Student: The target is cell division protein SepF from Actinomycetes, with this sequence: MSSPVRLPAEQEPYREPAVEPSRTADINRIIFITPKTFNEARSIGENFRDGFPVIINLSFMEHDHARRVVDFASGLIFGLNGSIEKVDNGVFLLSPHNVRVTTEDKQRIAEGFYNQS

The starting minibinder is: SDYEEKIIAKAFKRMLNQPPSRGSMIKLFMIMQVSEEAVEKVVKKMSKKDLKKLKKVLKKYRKKAEKNGWEKIAKAVKKLEKMVDKRLEELEQ

Structure prediction before any mutation:
Amino acid sequence: MSSPVRLPAEQEPYREPAVEPSRTADINRIIFITPKTFNEARSIGENFRDGFPVIINLSFMEHDHARRVVDFASGLIFGLNGSIEKVDNGVFLLSPHNVRVTTEDKQRIAEGFYNQS
Amino acid sequence: SDYEEKIIAKAFKRMLNQPPSRGSMIKLFMIMQVSEEAVEKVVKKMSKKDLKKLKKVLKKYRKKAEKNGWEKIAKAVKKLEKMVDKRLEELEQ
């Protein structure tokens, strides 16, 4: 029984999104999470769903658990149309998707969706 | 814990050998949030030579954070500077 061929879509949110202008002025509004266990990483999803950018430091997690957090974060990003950016070794910024607010943006996103595959 | 101390010591070693960046400053801030006790233990194990070097690097981190208006980072850097200064005073007595 073969795996579905349609799995590659999950990797696009993790593929290095384009580095945009600095967000350093917004650092006081970002949620910072340094989990030591996977159970402590659940707050990543809670804050991201609430619309907060989240910076996670995985350096204090065991390697296997850190990989599971990355997998979780990748699924979260895909499901909520966010983005992920590596800001340092073991440190990642998760950015929520901006609301599609104009008719032009909705049309470009629809065209981009078909062209992204 | 010994694992936390190893991670912190590795981060400080990296800081001694590279200029401050947005990413490294964010990482330092987050390390300071994890355990001040573990950070203090690492500082207490550092040589006088390395502490003096770290002090110079932390000044660069603080100045860059202040220039960019990164108040939470600047505060964390100042706290670490105080730990380093206290330890250097102990070693010079």

Tutor: All the structures and binding effects we discuss are computed, and none is measured.

Student: What happens with lysine in place of Glu4, in the binder's first helix?

Tutor: It is predicted to diminish binding greatly. Glu4 forms a salt bridge with the target's Lys36 and rests against its Phe60, whereas the variant has no reliable docked position. Reversing the charge probably turns an attraction into a repulsion. The starting design remains the current lead.

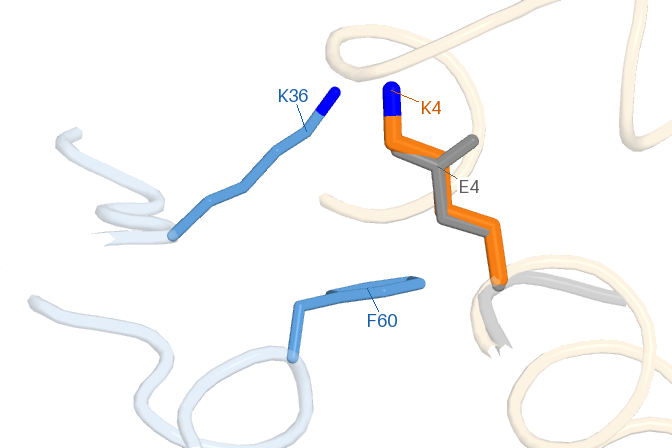
Lysine (orange) in place of binder Glu4 (gray), with target Lys36 and Phe60 (blue). Each close-up shows one of several predicted models, with close polar atoms joined by dashes; the text counts only contacts that most of the models share.

Student: And glutamine in place of Ile7, in the same helix?

Tutor: That is expected to reduce affinity, so it is not kept. Glutamine still lies against the target's Phe60, as isoleucine does, but the binder shifts on the target. A polar amide is probably a poorer partner for an aromatic ring than a branched hydrocarbon is.

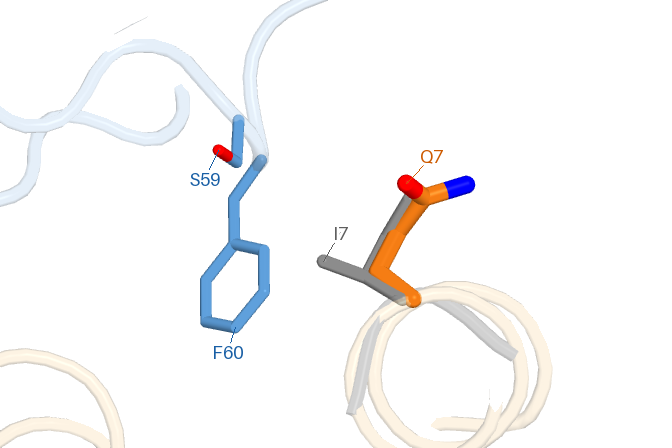
Glutamine in place of binder Ile7, with target Ser59 and Phe60.

Student: What about tyrosine in place of Lys72, in the binder's fifth helix?

Tutor: The modelled interaction gets weaker than the current lead's. Lys72 only grazes the target's Asn28, and tyrosine finds no lasting partner. The binder's neighbouring Ile73 also loses its contact with target Ile27, so the bulky ring may disturb the local fit.

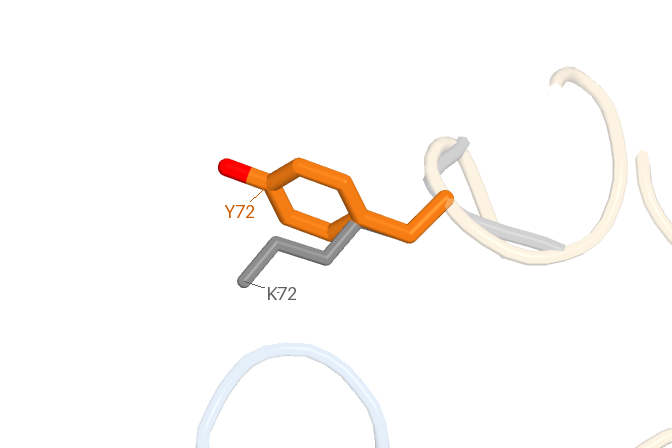
Tyrosine in place of binder Lys72, with no target residue near enough to show.

Student: In the binder's second helix, how does glutamine in place of Lys27 fare?

Tutor: This variant is expected to be a much weaker binder. Lys27 makes a salt bridge to the target's Asp88, donates a hydrogen bond to the backbone of its Asn89 and lies against its Val91. With glutamine, the binder's placement is uncertain. An amide can form hydrogen bonds but has no charge, which may be what is missing.

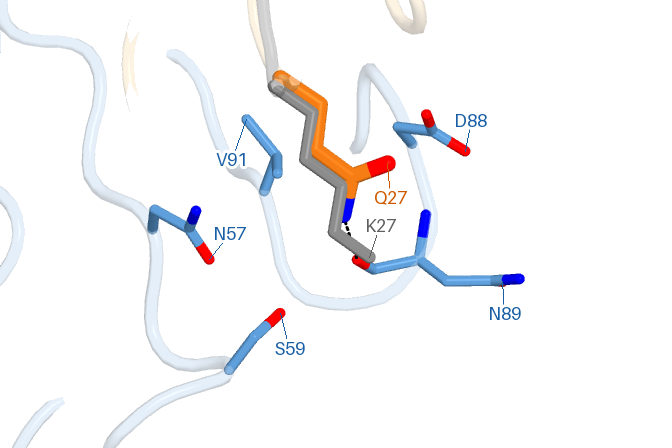
Glutamine in place of binder Lys27, with target Asn57, Ser59, Asp88, Asn89 and Val91.

Student: And asparagine in place of Lys27?

Tutor: It is predicted to be strongly deleterious, and no dependable complex emerges. Asparagine is uncharged and shorter than glutamine, so it probably lacks both the charge and the reach that lysine brings to this patch of the target.

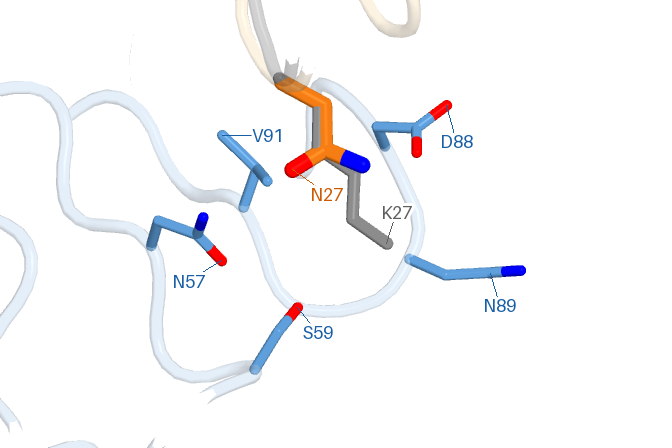
Asparagine in place of binder Lys27, with target Asp88, Asn89 and Val91.

Student: What does methionine in place of Lys27 do?

Tutor: It is expected to reduce affinity sharply, again without a clear binding arrangement. Methionine resembles lysine's long hydrocarbon stem but lacks its charged tip, which suggests that nonpolar contact with the target's Val91 is not enough.

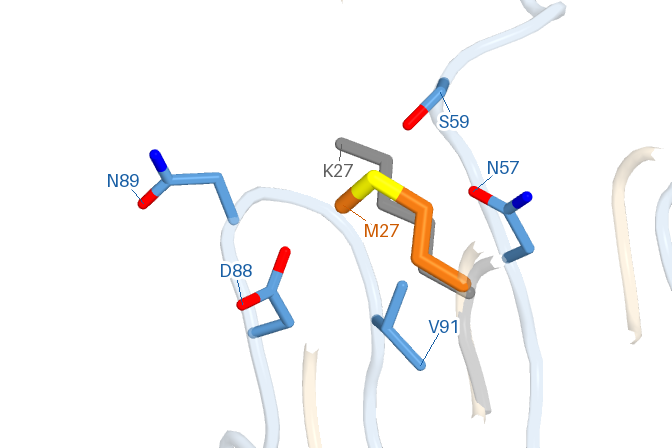
Methionine in place of binder Lys27, with target Asp88, Asn89 and Val91.

Student: Back in the binder's first helix, what about arginine in place of Glu4?

Tutor: The modelled interaction gets far weaker, and the binder cannot be placed with confidence. Arginine cannot reproduce glutamate's salt bridge to the target's Lys36. Both positive replacements fare badly, which supports the idea of charge repulsion.

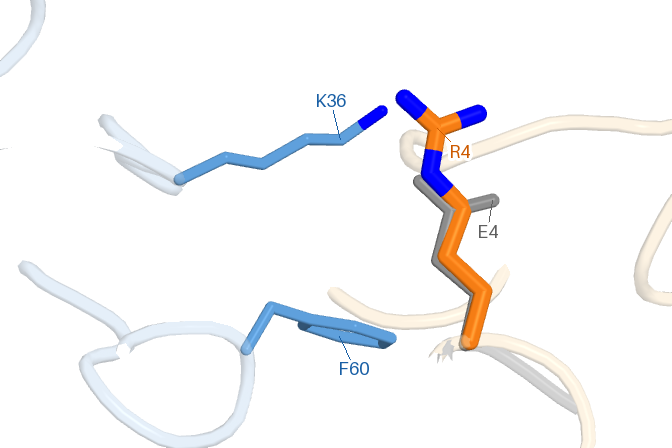
Arginine in place of binder Glu4, with target Lys36 and Phe60.

Student: How about phenylalanine in place of Trp70, in a binder loop?

Tutor: That is predicted to diminish binding. Either ring touches the target's Ile27, but with phenylalanine the binder's Ile73 no longer does. The larger tryptophan may help hold this hydrophobic cluster together, and it stays in the current lead.

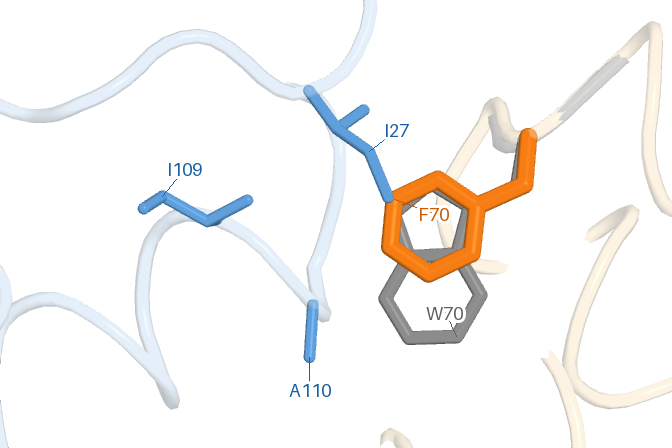
Phenylalanine in place of binder Trp70, with target Ile27, Ile109 and Ala110.

Student: And isoleucine in place of Phe29, in the binder's second helix?

Tutor: The change is predicted to be highly deleterious. Phe29 sits against the target's Phe32, while the variant has no convincing docked structure. Isoleucine is also hydrophobic, but its short, branched shape probably cannot substitute for a broad ring.

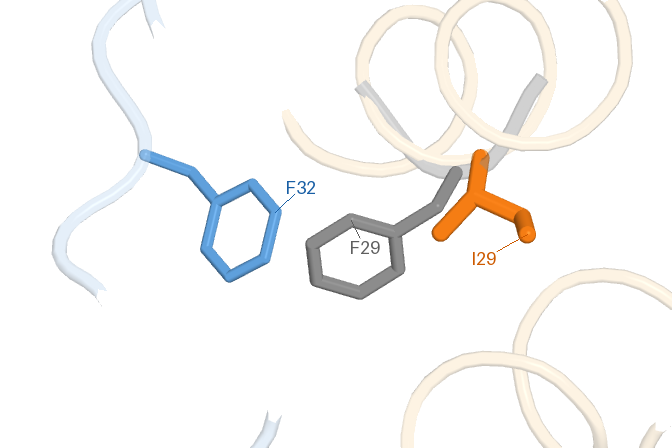
Isoleucine in place of binder Phe29, with target Phe32.

Student: What comes of phenylalanine in place of Met25, in that same helix?

Tutor: This one is expected to be a far weaker binder. Met25 has no persistent contact with the target, yet the change leaves the docking uncertain. The contacts do not explain this, though a rigid ring might upset the binder's own packing.

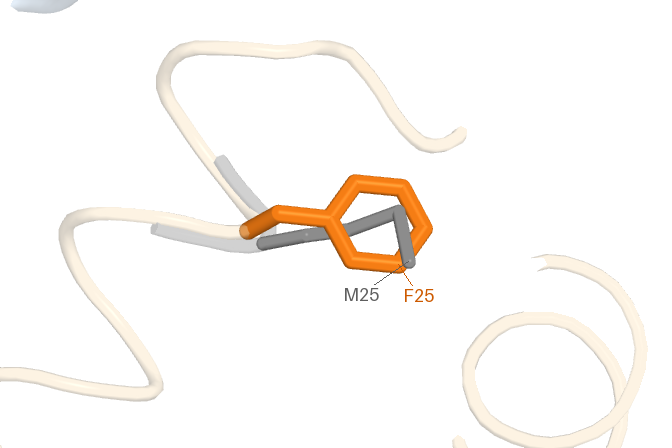
Phenylalanine in place of binder Met25, with no target residue near enough to show.

Student: What about histidine in place of the binder's Lys27?

Tutor: It is predicted to diminish binding severely, with no trustworthy placement on the target. Histidine is shorter and mostly uncharged at neutral pH, so it probably cannot replace lysine's links to target Asp88 and Asn89.

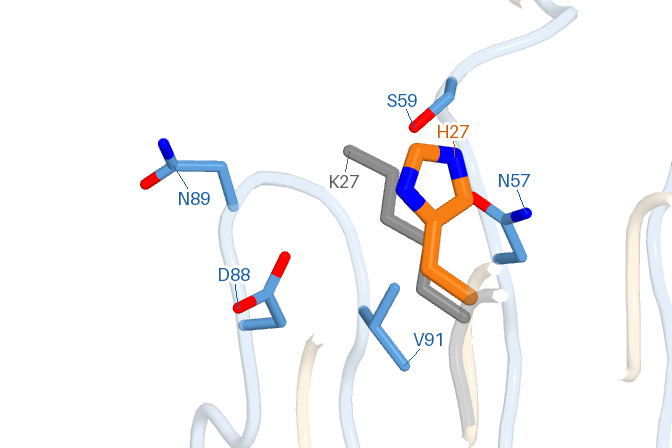
Histidine in place of binder Lys27, with target Asp88, Asn89 and Val91.

Student: And leucine in place of the binder's Phe29?

Tutor: Leucine is expected to reduce affinity, though less drastically than isoleucine. The docking is again uncertain. Leucine suits a helix better, which may soften the loss, but neither offers an aromatic ring to the target's Phe32. The starting design is still the current lead.

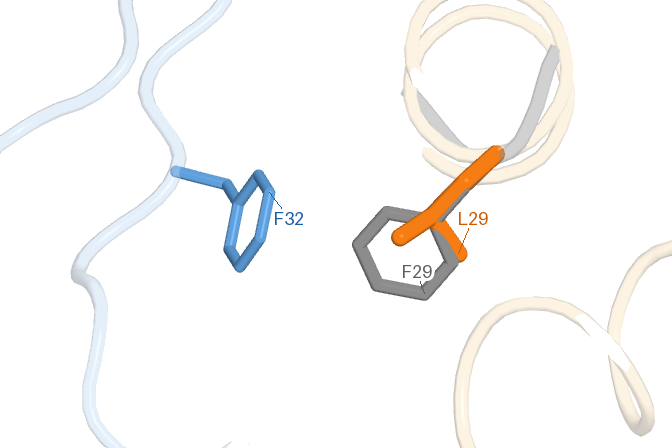
Leucine in place of binder Phe29, with target Phe32.

Student: In the binder's fourth helix, what does leucine in place of Asn68 do?

Tutor: It is predicted to boost binding greatly, and this variant becomes the current lead. Asn68 has no stable target contact, leucine merely brushes target Gln107, and binder Ile26 loses touch with target Phe32. These contacts do not account for so large a gain. Leucine favors helices more than asparagine does, so it may steady the binder itself.

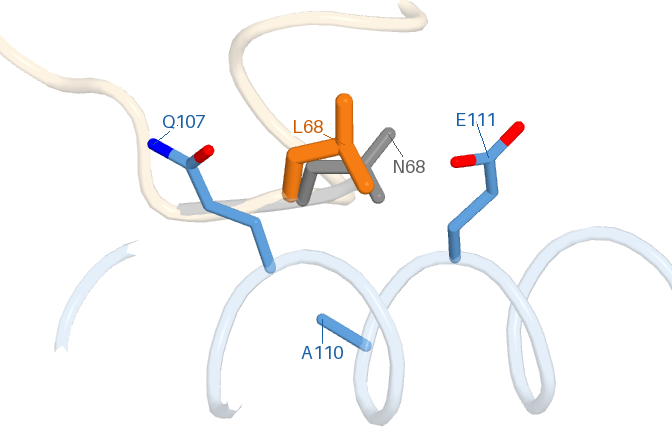
Leucine in place of binder Asn68, with target Gln107, Ala110 and Glu111.

Student: With Leu68 carried forward, how does glutamine in place of Ile73 fare, in the binder's fifth helix?

Tutor: It is predicted to be roughly neutral and is not kept. In the current lead, Ile73 has no consistent target contact. Glutamine lightly touches the target's Ile27 and Phe32, and binder Ile26 regains its contact with that Phe32. Extra contacts need not mean better predicted binding.

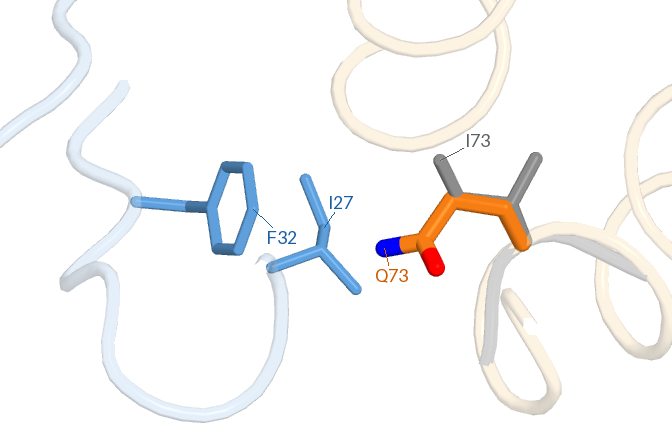
Glutamine in place of binder Ile73, with target Ile27 and Phe32.

Student: What about isoleucine in place of Arg22, in the binder's second helix?

Tutor: That is expected to enhance affinity, so Ile22 joins Leu68 in the current lead. Arg22 pairs with target Glu85 in the starting design, but once Leu68 is present it only skims target Glu104. Isoleucine nestles against the target's Ile109, and binder Ile26 meets target Phe32 again. Trading a little-used charge for a hydrophobic contact plausibly explains the gain.

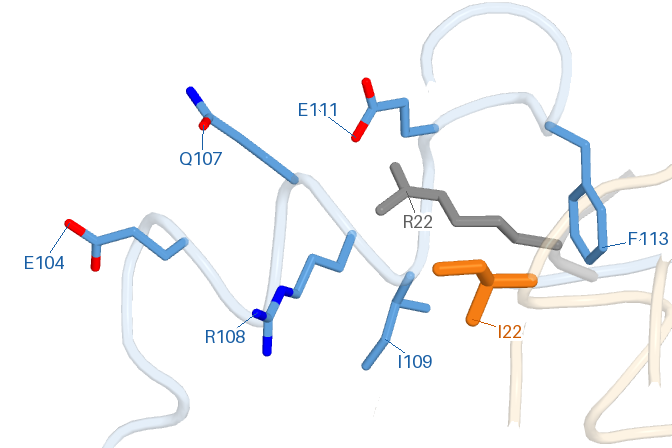
Isoleucine in place of binder Arg22, with target Glu104, Ile109 and Phe113.

Student: And glutamine in place of Lys67, in the binder's fourth helix?

Tutor: The modelled interaction stays about the same, and the current lead keeps its lysine. Lys67 has no regular partner on the target, while glutamine forms a hydrogen bond to target Asp105. That bond may do little more than replace bonds to water.

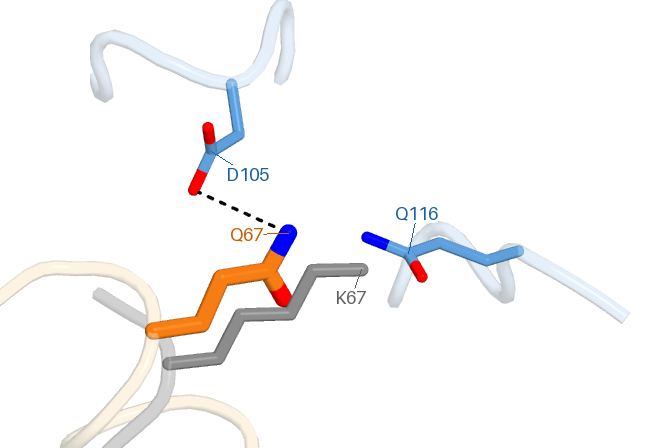
Glutamine in place of binder Lys67, with target Asp105 and Gln116.

Student: What happens with glutamate in place of the binder's Ile22?

Tutor: It is expected to reduce affinity greatly, so isoleucine stays. Where Ile22 rests against the target's Ile109, glutamate gives no reliable complex. A charged group is probably costly to bury there, which also fits isoleucine's advantage over arginine.

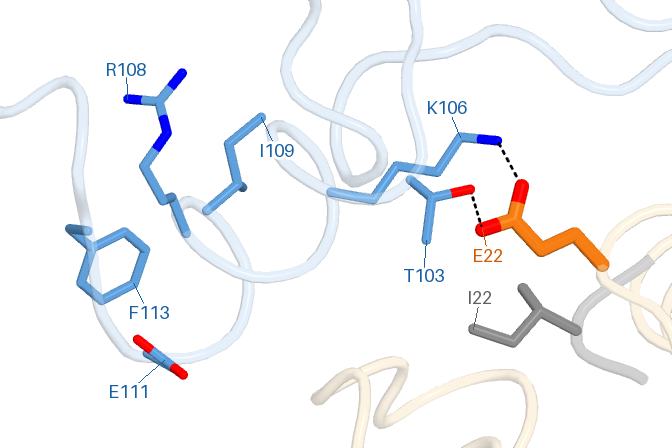
Glutamate in place of binder Ile22, with target Arg108, Ile109 and Phe113.

Student: Which design is best overall?

Tutor: The one with leucine in place of Asn68 and isoleucine in place of Arg22. It is expected to be a much stronger binder than the starting design, and its interface is modelled with confidence. Its sequence is: SDYEEKIIAKAFKRMLNQPPSIGSMIKLFMIMQVSEEAVEKVVKKMSKKDLKKLKKVLKKYRKKAEKLGWEKIAKAVKKLEKMVDKRLEELEQ

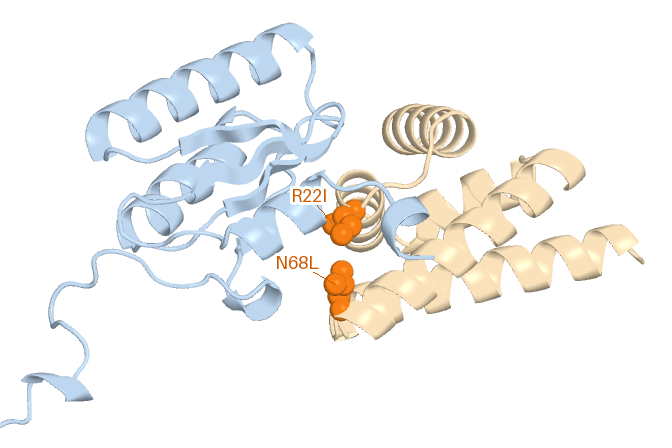
The final complex, with the target in pale blue, the binder in pale orange and the changed side chains as orange spheres.

Student: So what does this target want from a binder?

Tutor: The predictions favor hydrophobic contact over several patches. The binder's Tyr3, Ile7, Ile8, Ile31 and Val34 gather around target Phe60. Binder Ile26, Phe29 and Met30 cover target Phe32, with Met30 extending to the strand that carries target Ile55. Binder Trp70 and Ile73 meet target Ile27, binder Ile22 meets target Ile109, and binder Pro20 and Lys60 lie against target Phe113. Several of these binder positions, including Met30, are never varied, so their importance is inferred from the structure alone.

Among the binder side chains compared, the predictions favor isoleucine at 7 and 22, phenylalanine at 29 and tryptophan at 70. They also favor glutamate at 4, facing target Lys36, and lysine at 27. In the final model, that lysine forms hydrogen bonds with target Ser59 and the Asn89 backbone and touches target Val91, but lacks the salt bridge to target Asp88, so its value may go beyond that pairing. Positions with little target contact matter too, with leucine preferred at 68, methionine at 25 and lysine at 72.

In the binder, the predictions argue against a positive charge at 4, a polar amide at 7, a charge at 22, giving up the lysine at 27 or the ring at 29, and adding bulky rings at 25 or 72.